# Antibody mutations at the surface of archaeal translation initiation factor 1A

A loop tyrosine, touched by both antibody chains, marks this site on the target, archaeal translation initiation factor 1A.

Target sequence: MVKKPRVPQQTEFKVRLPNRNENEMFALAIQLMGATQIKAQCEDGKERMCRIKGTMKKKVWIRAGDVLIIRLWDWQKDRADIIWRYFGTQSEHLKRNGYLNNLPV

Starting antibody Fv: VH: QVQLQQSGPELVKPGASVKMSCKASGYTFTSYNMGWVKQRTGQGLEWIGEISPEEGWTYYNEKFKDKATLTADKSSNTAYMQLSSLTSEDSAVYFCARAAKGYAYLLEYWGQGTTVTVSS VL: DIELTQSPASLSASVGETVTITCRASGNVNNYLAWYQQKQGKSPQLLVYKASNLADGVPSRFSGSGSGTQYSLKINSLQPEDFGSYYCQHTFSSYPPTFGGGTKLEIK

That residue, target Tyr99, is contacted along with the helix carrying target His93 and the stretch from target Phe13 to Asn21. Antibody residues are marked heavy or light, and numbering runs sequentially along each chain. All structures and outcomes here are computed predictions, and none comes from an experiment. Each variant is compared with the parent, the best design so far.

## Variant 1

With heavy Tyr59→Asn/Ala104→Ile, the modelled interface deteriorates sharply. In the parent, heavy Tyr59 in CDR-H2 lies against target Val15, Leu17, His93, Leu94 and Tyr99, while heavy Ala104 in CDR-H3 bonds backbone to backbone with target Asn97. Losing the ring may be costly, but the variant cannot be placed reliably, and neither mutation is isolated.

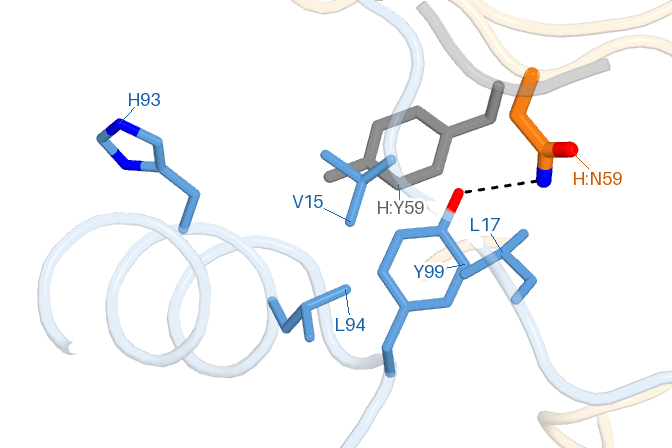
Heavy Tyr59→Asn, old side chain gray and new orange, with target Val15, His93 and Tyr99 in blue. Dashes in these pictures mark polar contacts in a single prediction; some don't hold up in repeat predictions, and the text doesn't count them.

## Variant 2

Light Ser94→Trp makes the modelled interface deteriorate greatly. This CDR-L3 serine hydrogen-bonds to target Arg20. No dependable structure emerges, so crowding by the indole is only a possibility.

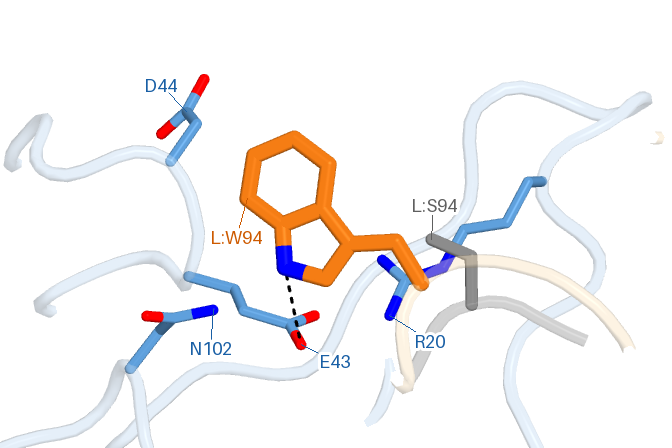
Light Ser94→Trp beside target Arg20 and Glu43.

## Variant 3

After heavy Trp57→Tyr, the modelled interface deteriorates. The CDR-H2 tryptophan covers target Phe13, Val15, Thr89, Gln90 and His93. A hydroxyl may suit this partly nonpolar patch poorly, though the new contacts are uncertain.

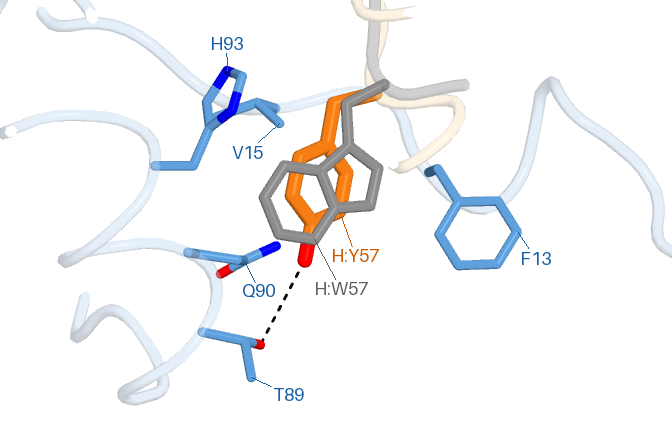
Heavy Trp57→Tyr with target Phe13, Val15 and His93.

## Variant 4

Light Ser93→Tyr causes the modelled interface to deteriorate. The CDR-L3 serine hydrogen-bonds to target Glu43 and the backbone of target Tyr99. A ring may not fit the same space, but no trustworthy arrangement is available to check.

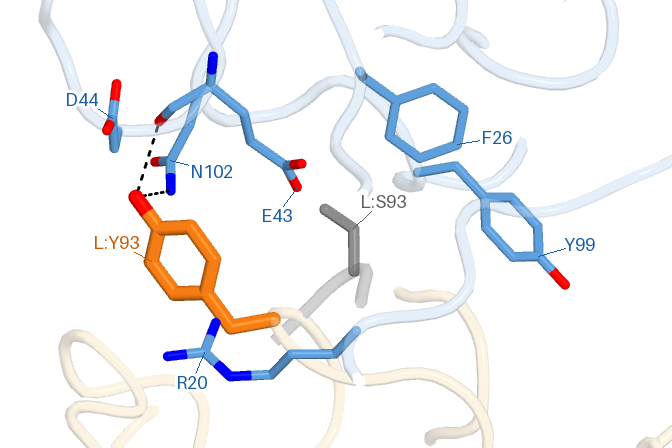
Light Ser93→Tyr near target Glu43 and Tyr99.

## Variant 5

With heavy Trp57→Phe/Tyr103→Lys, the modelled interface improves, and both mutations enter the parent. The phenylalanine keeps the tryptophan's packing partners except target Thr89. Heavy position 103, in CDR-H3, only grazes target Asn97 before and after. These contacts do not explain the gain.

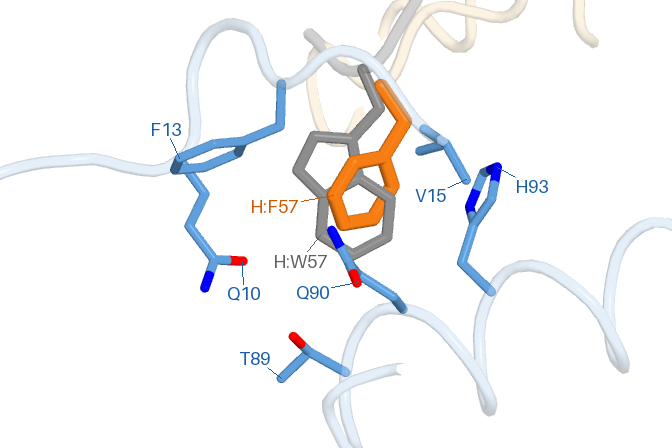
Heavy Trp57→Phe with target Phe13, Val15, Thr89 and His93.

## Variant 6

Heavy Phe57→Trp/Lys101→Arg leaves the modelled interface about level, so the parent stays. Both rings cover the same target residues, and heavy position 101 makes no lasting contact either way. This suggests that phenylalanine has no clear advantage over tryptophan.

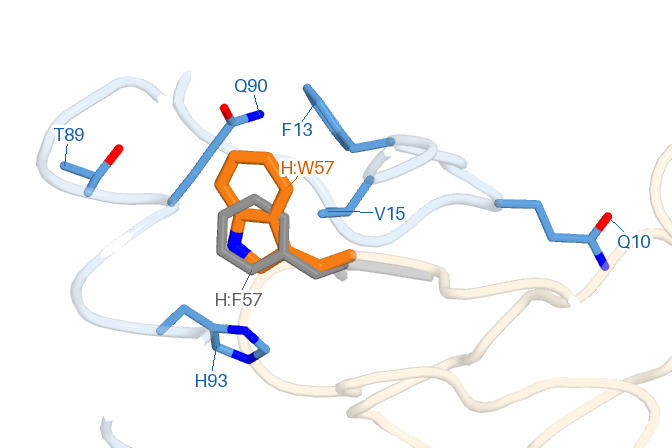
Heavy Phe57→Trp beside target Phe13, Val15, Gln90 and His93.

## Variant 7

Heavy Gly102→Asp/light Tyr95→His makes little difference and is not kept. The aspartate forms a backbone hydrogen bond with target Asn101. The histidine trades packing against target Arg20 for contact with target Leu17 and Pro18. Losses elsewhere, including the bond from light Asn30 to target Asn102, may offset these additions.

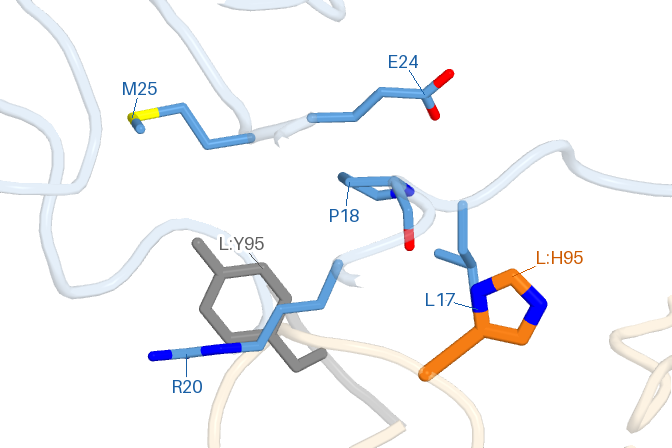
Light Tyr95→His with target Leu17, Pro18 and Arg20.

## Variant 8

Under heavy Ser52→Asp/Tyr105→Phe, the modelled interface deteriorates severely. The serine lightly brushes target His93, and the tyrosine rests on target Tyr99. A new charge near heavy Glu50 and Glu55, or the missing tyrosine hydroxyl, could be responsible, but the structure is too uncertain to tell.

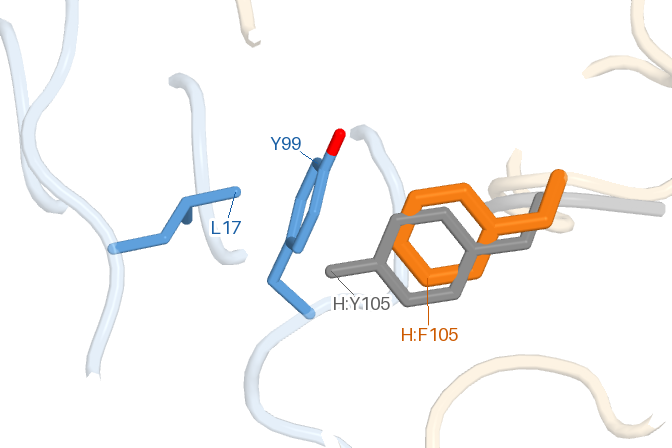
Heavy Tyr105→Phe beside target Leu17 and Tyr99.

## Variant 9

Light Phe92→His/Tyr95→Gly improves the modelled interface and becomes the parent. The histidine stays against target Glu43 and replaces packing on target Asn102 with a hydrogen bond, plausibly a better match for these polar neighbours. The glycine gives up packing on target Arg20 but may let CDR-L3 relax. Either mutation could account for the gain.

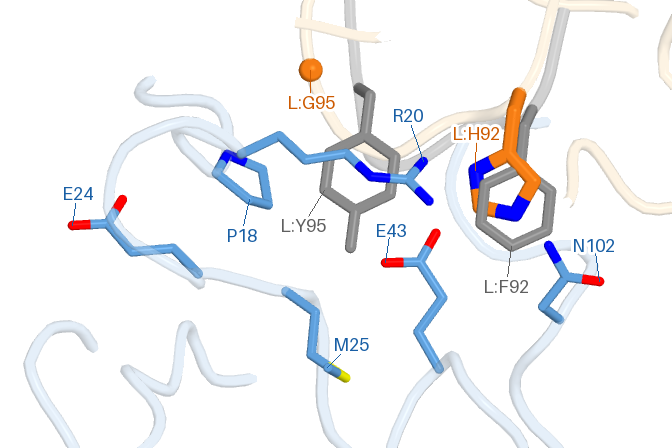
Light Phe92→His/Tyr95→Gly with target Arg20, Glu43 and Asn102.

## Variant 10

With heavy Tyr59→Ile/Ala104→Leu, the modelled interface holds roughly steady, and the parent is retained. The isoleucine still meets target Val15, Leu17 and Tyr99 but loses target His93 and Leu94. The leucine lies against target Gly98 and Tyr99, without the backbone bond to target Asn97. Nonpolar coverage may make up for the lost hydrogen bonds.

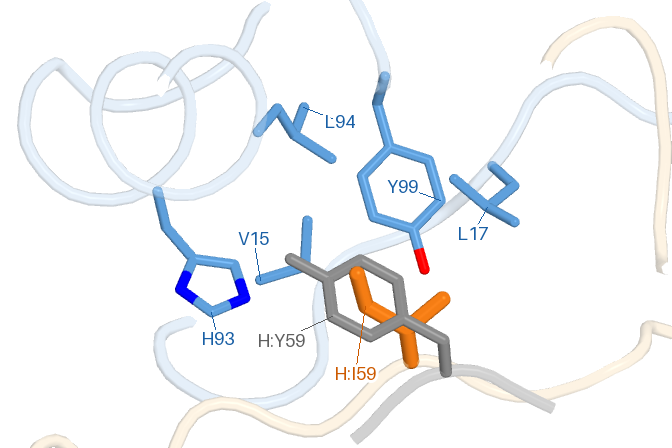
Heavy Tyr59→Ile near target Val15, Leu17 and Tyr99.

## Variant 11

Heavy Gly56→Glu/light Ser93→Tyr makes the modelled interface deteriorate. The glutamate hardly reaches target Phe13. The tyrosine bonds to target Asn102 but forfeits the serine's bonds to target Glu43 and Tyr99. Together with variant 4, this suggests that a ring fits poorly here.

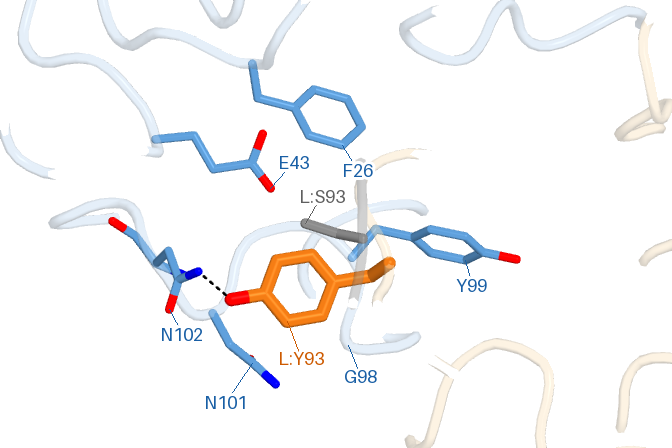
Light Ser93→Tyr with target Glu43, Tyr99 and Asn102.

## Variant 12

With light Ser93→Gly alone, the modelled interface improves, giving a new parent. Glycine gives up the serine's hydrogen bonds and only skims the target. Elsewhere, heavy Ser52 gains packing and a hydrogen bond with target His93, heavy Glu55 loses its bond to that histidine, and heavy Phe57 reaches target Thr89. Removing the side chain may let the heavy chain settle against the helix.

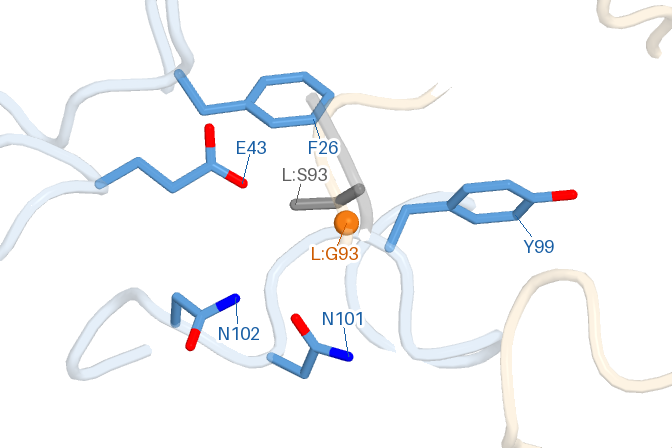
Light Ser93→Gly beside target Phe26, Glu43 and Tyr99.

## Variant 13

Light Tyr32→Arg/His92→Ile leaves the modelled interface essentially unchanged and is not carried forward. The CDR-L1 arginine touches target Asn101 as the tyrosine does. The isoleucine loses the histidine's bonds to target Arg20 and Asn102, so these seem dispensable in this pairing.

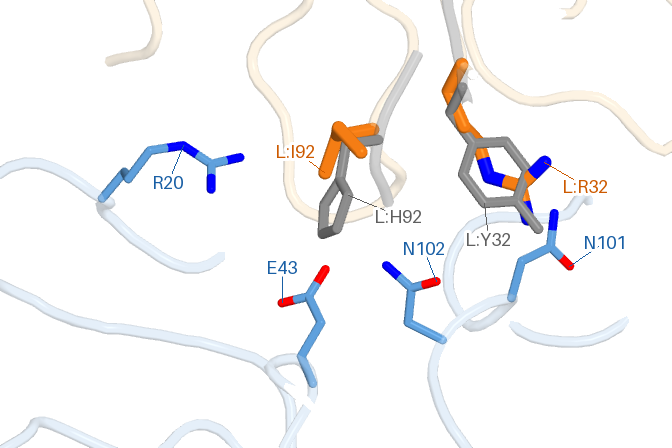
Light Tyr32→Arg/His92→Ile with target Arg20, Glu43, Asn101 and Asn102.

## Variant 14

After heavy Gly102→Ile/light Asn30→Ile, the modelled interface deteriorates steeply. Neither isoleucine packs firmly, and the bonds from light Asn30 to target Asn102 and from heavy Ser52 to target His93 disappear. Branched nonpolar groups may be ill suited to this polar edge, though their separate effects are unknown.

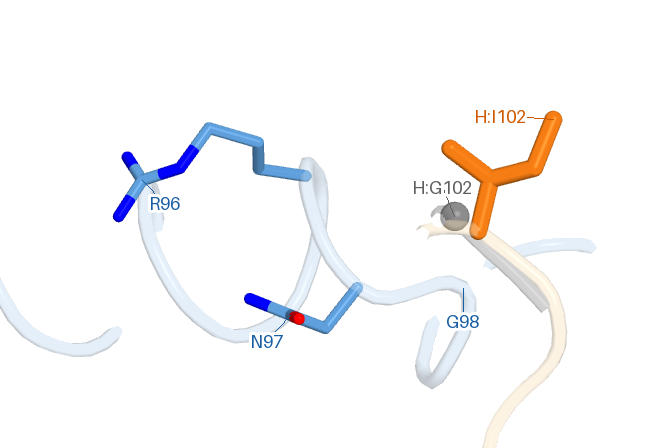
Heavy Gly102→Ile near target Arg96, Asn97 and Gly98.

## Variant 15

Heavy Tyr59→Ser/light Gly93→Lys causes the modelled interface to deteriorate. The serine bonds to the backbone of target Val15 and touches target Leu17, but abandons target His93, Leu94 and Tyr99. The lysine leans on target Phe26 and Tyr99. Heavy Ser52 and Glu55 also lose contacts with target His93, suggesting poorer seating on the helix.

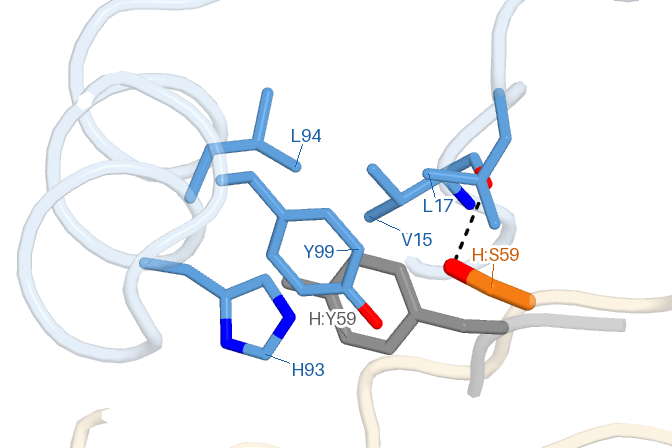
Heavy Tyr59→Ser with target Val15, Leu17 and His93.

## Variant 16

With heavy Gly56→Arg/light Gly93→Leu, the modelled interface deteriorates greatly. Both glycines scarcely contact the target, whereas the arginine forms a salt bridge with target Glu12 and the leucine presses on target Tyr99 and Asn101. However, light Asn30 and His92 lose their bonds to target Asn102. The added bulk may displace the light chain, outweighing the new contacts.

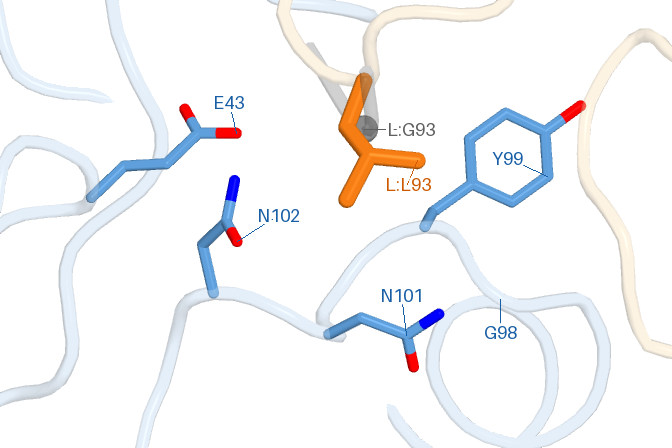
Light Gly93→Leu beside target Tyr99, Asn101 and Asn102.

## What the target wants

The best design is variant 12, combining heavy Trp57→Phe/Tyr103→Lys with light Phe92→His/Ser93→Gly/Tyr95→Gly. Its modelled interface improves greatly on the start and is predicted with moderate confidence.

Final sequence: VH: QVQLQQSGPELVKPGASVKMSCKASGYTFTSYNMGWVKQRTGQGLEWIGEISPEEGFTYYNEKFKDKATLTADKSSNTAYMQLSSLTSEDSAVYFCARAAKGKAYLLEYWGQGTTVTVSS VL: DIELTQSPASLSASVGETVTITCRASGNVNNYLAWYQQKQGKSPQLLVYKASNLADGVPSRFSGSGSGTQYSLKINSLQPEDFGSYYCQHTHGSGPPTFGGGTKLEIK

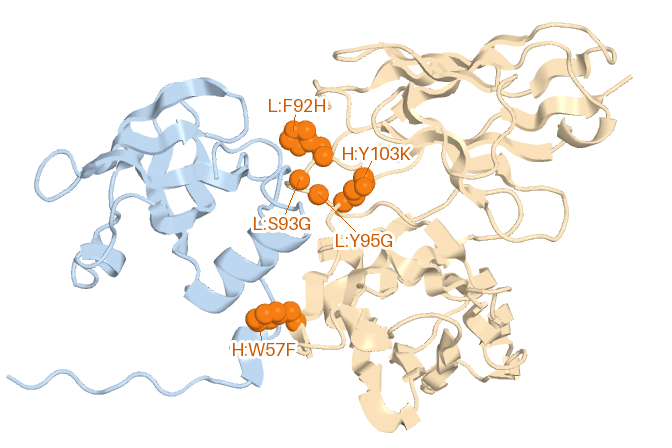
The final complex, target pale blue and antibody pale orange, with side chains that differ from the start as orange spheres.

The predictions favor an interface built on CDR-H2. Phenylalanine or tryptophan at heavy 57 covers target Phe13, Val15 and His93, while heavy Thr58 pairs with the target backbone and heavy Glu55 forms a salt bridge with target Arg96. Heavy 59 appears to need nonpolar bulk, from tyrosine or possibly isoleucine. Target Tyr99 hydrogen-bonds with heavy Asn33 and Glu50 and rests against heavy Ala104 and Tyr105.

On the light chain, the predictions favor a compact CDR-L3, with glycine at 93, serine at 94 and perhaps glycine at 95, plus a polar partner for target Asn102 such as light Asn30. They disfavor bulk at light 93 or 94 and tyrosine at heavy 57. On the evidence of paired mutations only, they also discourage small polar residues at heavy 59, charges at heavy 56, heavy Asp52 with Phe105, and isoleucines at heavy 102 and light 30.